Side-chain replacements in a minibinder against a pyridoxamine 5'-phosphate oxidase family protein

The target is a bacterial pyridoxamine 5'-phosphate oxidase family protein, with the sequence: MDLRDYFESTEGIGVLGTADAEGKVDLAIYARPHVVDDESVALIMSDRTSHDNIAANPHAAYLFVEAGKGYKGKRLYLTRTHEETDPERIEAVRRRSRKGHDRGDAPKFLVHFKVDNVRSLVGD

The starting design is a 64-residue minibinder: QHLIDRDVGGDEDDVYDQLKNLDADKTADALIGNASVFGGSPRGQREVIAQAREIRAAIKEFNQ

Backbone model:
């Protein structure tokens, strides 16, 4: 199963790990990424710690835990490549909207990453 | 509201939908077992373990 089909058909949640220039780690709960192609993904990021970190240190890791029994999932090793700020581009990649949910006007960024490696959550 | 105060990213609506079915203990166990993925130093790995416990607490609070 390719990475796009995997994230579009598999329920679960991820945690993005980023670090500042001094290596101080931040873990943040992140939705499933938008797969651009087999070698790149994009994440919607806010003006928060994880976005600040990847500006100073482009390396990130995304650990995805599947819903259901057992410890199934993936580890993605990522390097930031570029970002987009166009609100229409950001809205085009969202999977769903919630009735009555207000996203506000806080800045959002569509940040692109090269997928350096993909490994299973548990094992090799 | 505790999750709103944390650095939560991606499509937030997708996060909230998925969290309803997520096992907080399993998530924390997965993070702790993979601490070296996020931090190469012993200090970095201790930071991951502490934050994994915070994430566990946040998921449990959301699901109450």
């Amino acid at each position: 199963m390719d990475l796009r089909d995997y994230f579009e058909s598999t329920e679960g949640i991820g945690v993005l790990g980023t670090a500042d220039a001094e290596g101080k780690v931040d873990l943040a709960i992140y939705a499933r990424p938008h797969v651009v192609d087999d070698e790149s993904v994009a994440l919607i990021m806010s003006d928060r710690t994880s976005h600040d970190n990847i500006a100073a240190n482009p390396h990130a890791a995304y650990l995805f835990v599947e819903a259901g029994k057992g410890y199934k999932g993936k580890r993605l090793y990522l390097t930031r490549t570029h970002e987009e700020t166009d609100p229409e581009r950001i809205e085009a990649v969202r999977r769903r909207s919630r009735k009555g949910h207000d996203r506000g006007d806080a800045p959002k960024f569509l940040v692109h990453f090269k997928v350096d490696n993909v490994r299973s959550l548990v094992g090799d | 509201q505790h999750l709103i105060d944390r650095d939560v990213g991606g499509d937030e609506d997708d996060v909230y939908d998925q969290l309803k079915n997520l096992d907080a203990d399993k998530t924390a166990d997965a993070l702790i077992g993979n601490a070296s993925v996020f931090g190469g130093s012993p200090r970095g790995q201790r930071e991951v373990i502490a934050q994994a416990r915070e994430i566990r607490a946040a998921i449990k609070e959301f699901n109450q």

All structures and binding outcomes described here are computational predictions, and none has been measured.

The first step changes binder Gly10 to Met, and this variant is probably a weaker binder than the starting design, which remains the baseline. Gly10, in the loop between helices 1 and 2, forms a backbone hydrogen bond with target Ile44. Methionine instead rests against Ile44 and bonds through its backbone to target Arg94, while binder Gly9 and Asp11 lose polar contacts. The bulk apparently disturbs the fit of the loop.

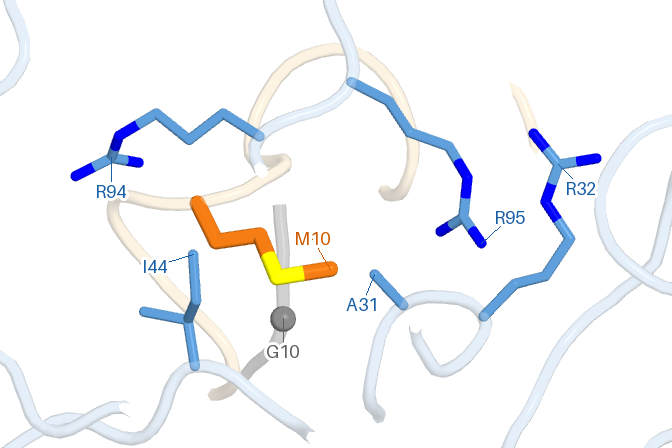
Gly10 to Met, with the old binder laid onto the new pose, the old residue in gray, the new in orange, and target Ala31, Ile44 and Arg94 in blue. Here and below, any dashes link polar atoms that lie close in one sampled model; the text goes by what most predictions agree on, which may be fewer bonds.

With Asp14 to Glu in helix 2, the binder is predicted to bind better. Glutamate keeps the salt bridges to target Arg32 and Arg95, adding a hydrogen bond to the Arg32 backbone and packing against target Arg96. The extra methylene plausibly gives the same charge a better reach among these arginines. Glu14 joins the baseline.

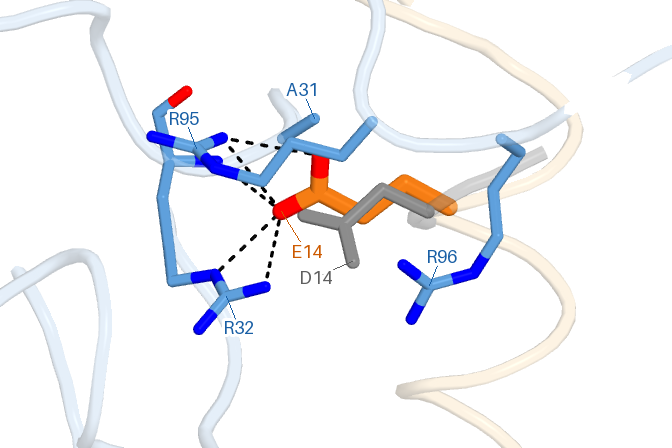
Asp14 to Glu, with target Ala31, Arg32, Arg95 and Arg96.

On changing Asp29 to Leu in helix 3, affinity will probably stay put. Aspartate lies against target Tyr71 and hydrogen bonds to it, whereas leucine hardly reaches it. Binder Ala30 now meets the tyrosine, which may compensate. The baseline keeps Asp29.

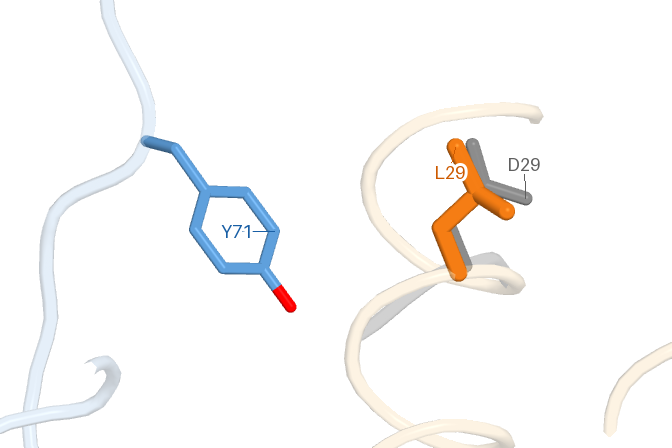
Asp29 to Leu, beside target Tyr71.

The replacement of Asp13 with Asn in helix 2 seems not to matter for predicted binding. The neutral amide still lies against target Arg96 but gives up salt bridges to target Arg98 and Arg103. These ion pairs may gain little over interaction with water. Asn13 is not adopted.

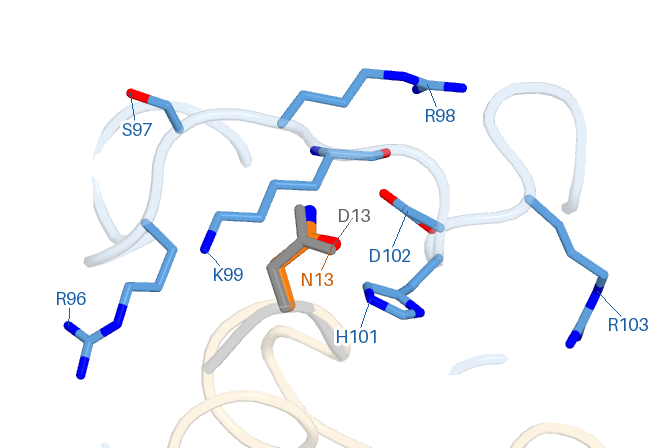
Asp13 to Asn, with target residues including Arg96, Arg98 and Arg103.

For Glu47 to Leu in helix 4, modelled engagement with the target remains steady. Glutamate touches target Lys24 and hydrogen bonds to the backbone of target Val25, while leucine only grazes both. Either these contacts are dispensable or a salt bridge gained between binder Glu12 and target Arg94 offsets their loss. Glu47 stays.

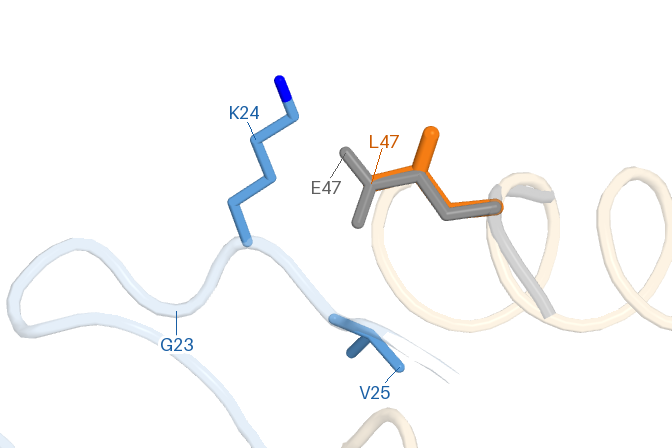
Glu47 to Leu, with target Gly23, Lys24 and Val25.

Ala52 to Val, also in helix 4, amounts to a predicted downgrade in binding. Neither residue makes much contact with target Leu27, so local contacts do not explain the result. Binder Gln18, Lys26 and Ala30 all lose contacts, perhaps because the branched side chain shifts the helices. Ala52 is retained.

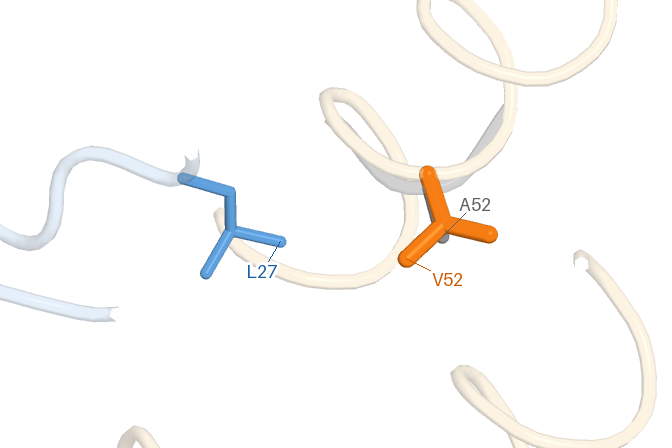
Ala52 to Val, near target Leu27.

Against the baseline, the Glu12 to Trp variant is expected to be an equally good binder. At the start of helix 2, a salt bridge to target Lys108 gives way to packing against target His101 and Asp102 and a hydrogen bond to the His101 backbone. The exchange appears roughly even, and the baseline is unchanged.

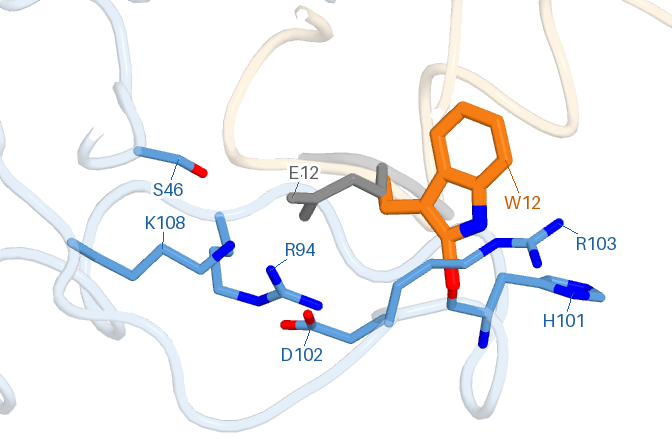
Glu12 to Trp, with target residues including His101, Asp102 and Lys108.

With Asp11 to Leu, the design ends up binding worse in the prediction. This loop aspartate forms salt bridges with target Arg94 and Arg103 and hydrogen bonds to the backbone of target Arg95 and Arg96. A leucine side chain can do neither and merely brushes Arg94, suggesting that the carboxylate anchors this basic target loop. Asp11 stays.

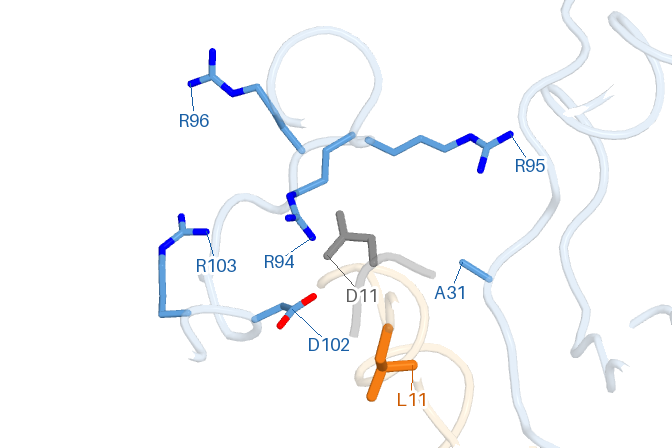
Asp11 to Leu, with target residues including Arg94, Arg95, Arg96 and Arg103.

On changing Ile55 to Arg in helix 4, predicted affinity falls sharply. Isoleucine sits against the hydrophobic target residues Leu27 and Ile29. Arginine still touches Ile29 and hydrogen bonds to the Leu27 backbone, but binder Arg6 loses its own bond to that backbone. Placing a charge against a nonpolar patch is the likely cost, and the replacement is dropped.

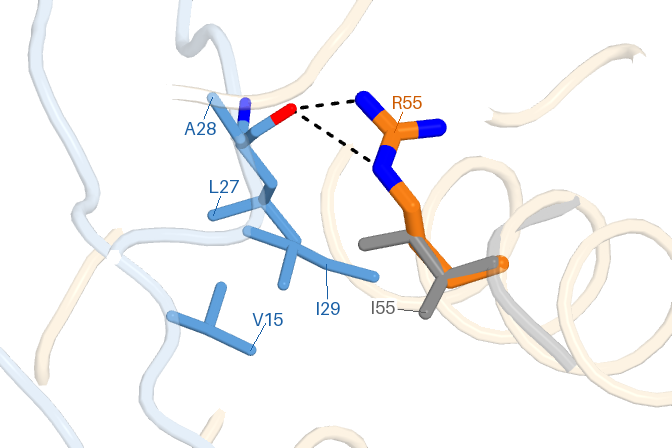
Ile55 to Arg, with target Val15, Leu27, Ala28 and Ile29.

Leu22 to Phe, in the loop between helices 2 and 3, seems to help binding in the model. Leucine contacts target Gly12, Ile13 and Ala67, and phenylalanine keeps these while extending to target Val65 and Glu66. The broad ring probably covers the adjoining strands more fully, and binder Glu12 also regains its salt bridge to target Arg94. Phe22 is carried forward with Glu14.

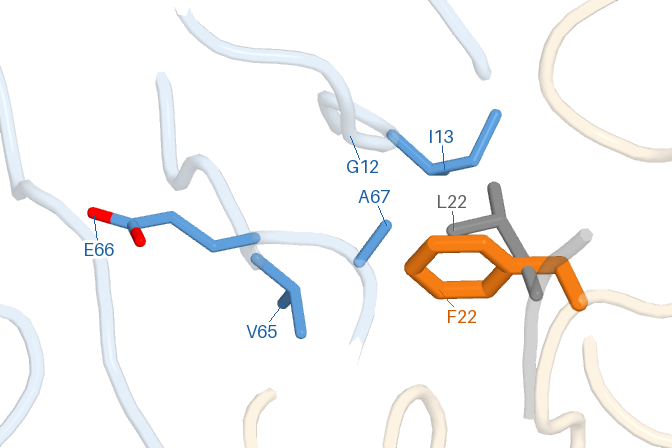
Leu22 to Phe, with target Gly12, Ile13, Val65, Glu66 and Ala67.

For Glu14 to Ile, computed engagement with the target fades. Isoleucine preserves packing against target Ala31 and Arg96 but loses the salt bridges to target Arg32 and Arg95, and binder Asp11 loses part of its hold as well. Taken with the earlier aspartate, this suggests that the position benefits from both negative charge and reach. Glu14 remains.

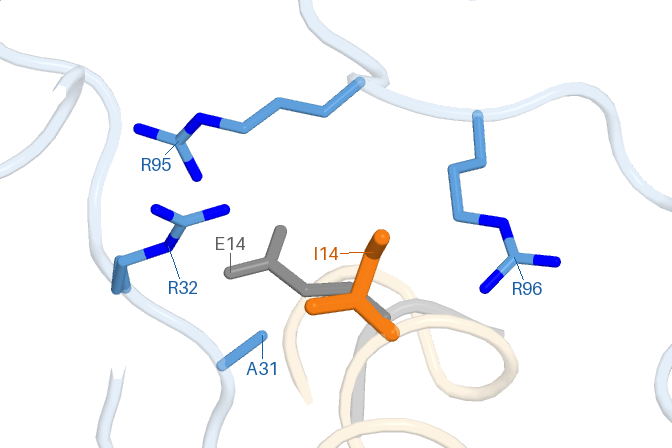
Glu14 to Ile, with target Ala31, Arg32, Arg95 and Arg96.

Val15 to Trp in helix 2 can be regarded as neutral for predicted binding. Valine lies against target Tyr30 and Ala31, and tryptophan against target Ile29 and Ala31. The site evidently has room for a large ring, but neither the ring nor the packing gained elsewhere brings a net benefit. Val15 is kept.

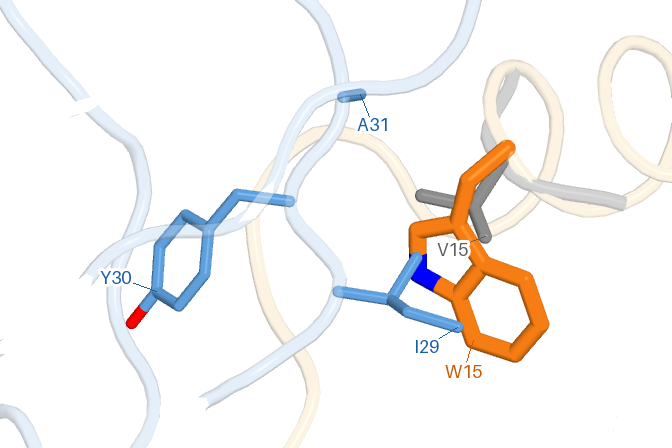
Val15 to Trp, with target Ile29, Tyr30 and Ala31.

Compared with the baseline, the Phe38 to Glu variant is predicted to be a far weaker binder. From helix 3, phenylalanine covers a nonpolar surface formed by target Gly17, Leu27, Ala61 and Leu63. Glutamate abandons it for a salt bridge with target Arg75, and binder Val37 parts from target Tyr77. The ion pair appears a poor substitute for hydrophobic burial, and Phe38 stays.

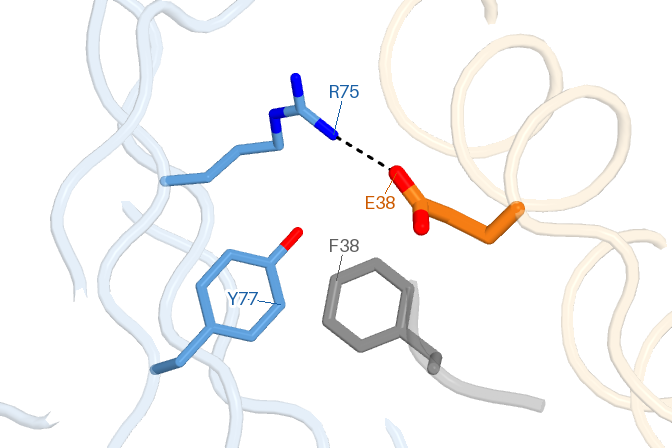
Phe38 to Glu, with the old binder laid onto the new pose and target Arg75 and Tyr77 drawn.

With Asp29 to Gly, the design is expected to bind about as well as before. As with leucine, the hydrogen bond to target Tyr71 disappears and binder Ala30 comes against the tyrosine. That such different residues are tolerated suggests the aspartate contributes little. The baseline is unchanged.

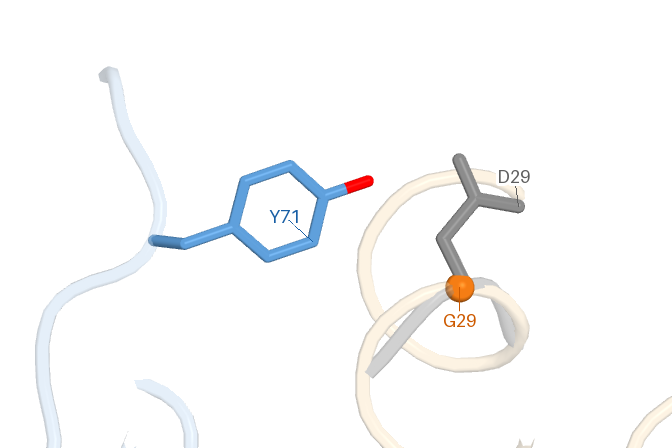
Asp29 to Gly, beside target Tyr71.

On changing Gly9 to Ile, affinity is predicted to decrease. Glycine makes backbone hydrogen bonds with target Ile29 and Ala31. Isoleucine keeps only the Ile29 pairing, although it adds packing against target Tyr30, Met45, Ser46 and Arg48, and binder Arg6 loses its bond to target Leu27. As at position 10, the course of the loop backbone seems to matter more than added surface. Gly9 is retained.

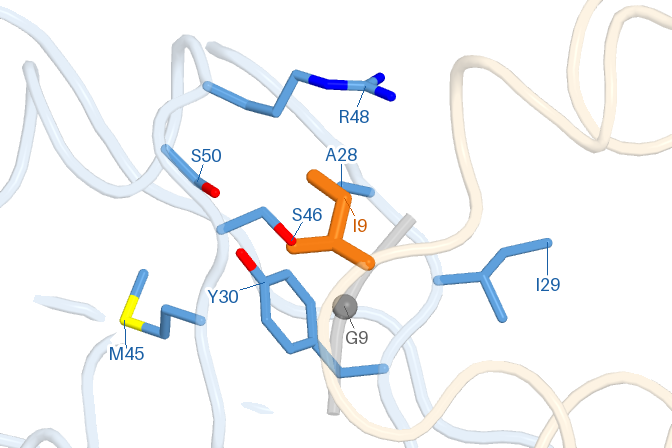
Gly9 to Ile, with target residues including Ile29, Tyr30, Met45, Ser46 and Arg48.

Asp7 to Phe in helix 1 appears to help predicted binding. Aspartate hydrogen bonds to target Ser50 but sits close to the like charge of target Asp26. Phenylalanine instead lies against target Ile29 and pairs with its backbone. Nearby contacts rearrange: binder Gly10 trades target Ile44 for Ser46 and Lys108, binder Glu12 also bonds to Ser46, and binder Arg6 and Gly9 lose their bonds to target Leu27 and Ala31, respectively. Relief of repulsion, new packing and the rearrangement may all contribute. Phe7 enters the baseline.

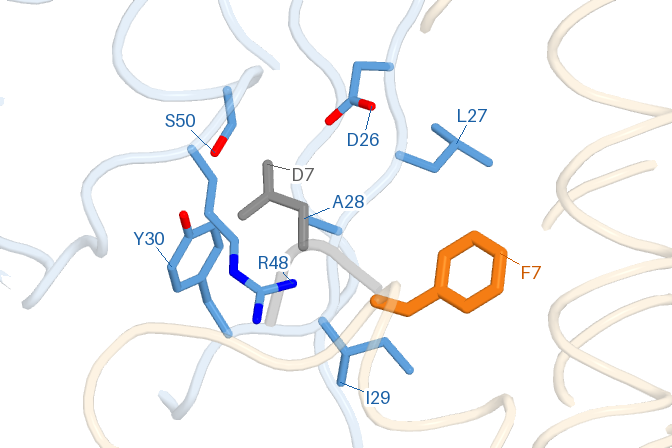
Asp7 to Phe, with target residues including Asp26, Ile29, Arg48 and Ser50.

For Phe38 to Leu, engagement with the target likely holds steady in the model. Leucine no longer reaches target Gly17 or Ala61 but still meets target Leu27 and Leu63. Set beside the glutamate result, this implies that the site needs a hydrophobic side chain, though not necessarily an aromatic one. The baseline keeps Phe38.

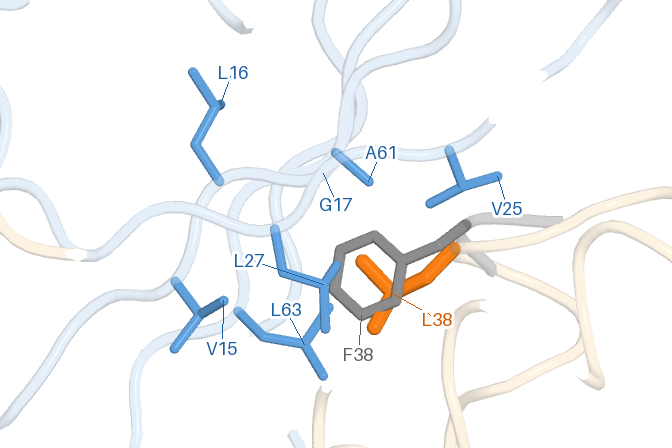
Phe38 to Leu, with target residues including Gly17, Leu27, Ala61 and Leu63.

Asp5 to Ala in helix 1 counts as a neutral replacement for computed binding. Both residues hydrogen bond to target Arg48 through their own backbone, which presumably makes the carboxylate dispensable. Ala5 is not carried forward.

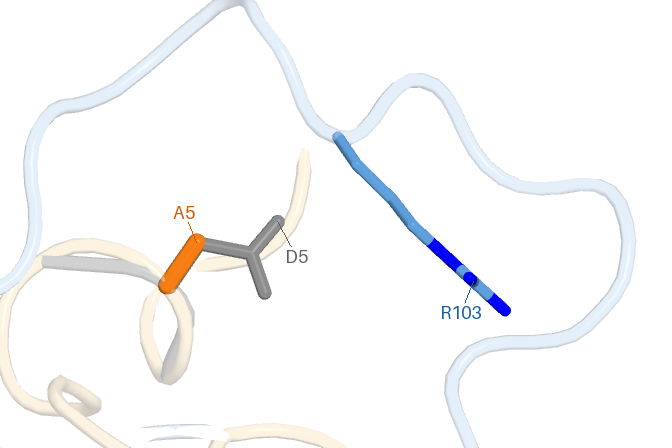
Asp5 to Ala, with target Arg103.

Relative to the baseline, the Gln18 to Ser variant is predicted to bind equally well. The shorter side chain in helix 2 loses contact with target Glu11 but keeps a hydrogen bond to the backbone of target Gly12, which may be all this position needs to supply. Gln18 stays.

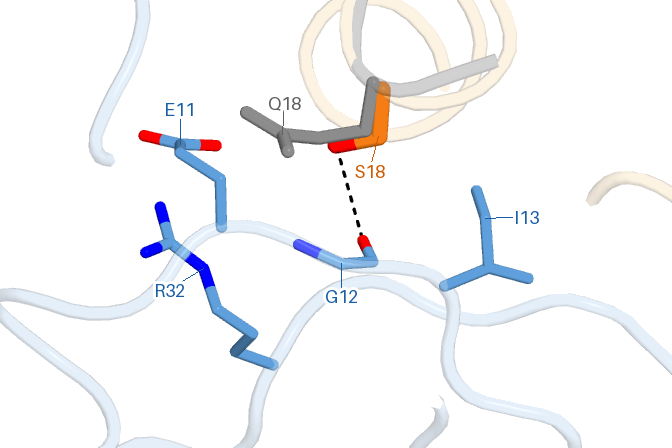
Gln18 to Ser, with target Glu11, Gly12, Ile13 and Arg32.

The best design overall combines Asp14 to Glu, Leu22 to Phe and Asp7 to Phe. It is predicted to bind far better than the starting design, with a confidently modelled interface, and its sequence is: QHLIDRFVGGDEDEVYDQLKNFDADKTADALIGNASVFGGSPRGQREVIAQAREIRAAIKEFNQ

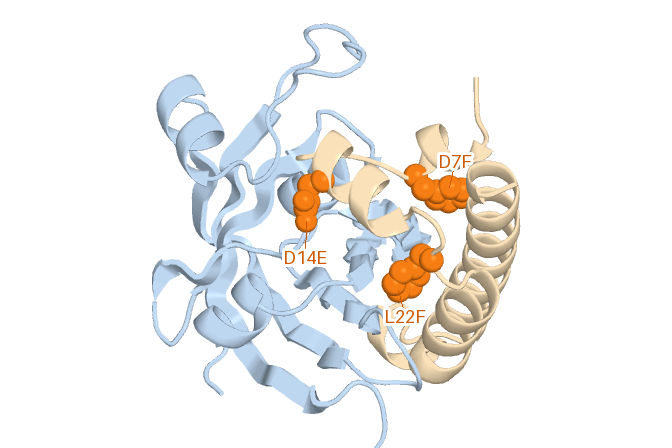
The whole final complex, with the target in pale blue, the binder in pale orange, and binder Phe7, Glu14 and Phe22 as orange spheres.

The predictions favor a binder that covers the target's strands with hydrophobic side chains. Binder position 38 needs a residue such as Phe or Leu against target Leu27 and Leu63, and binder Ile55 suits the surface at target Leu27. Phenylalanine is favored at position 22, beside target Ile13 and Val65, and at position 7, beside target Ile29. Toward the target's arginine-rich loops, the preference is for well-placed carboxylates: binder Asp11 at target Arg94, and binder Glu14 among target Arg32, Arg95 and Arg96. Binder Gly9 and Gly10 appear to let the intervening loop bond to the target through its backbone.

The changes to avoid, according to the predictions, are charged residues at binder positions 38 and 55, which cause the largest losses, followed by bulk at positions 9, 10 and 52 and nonpolar residues at 11 and 14. An acid close to target Asp26 is probably also unfavorable. Binder positions 5, 12, 13, 15, 18, 29 and 47 tolerate the individual replacements tried, so a modelled hydrogen bond or salt bridge does not by itself show that a residue carries the interface.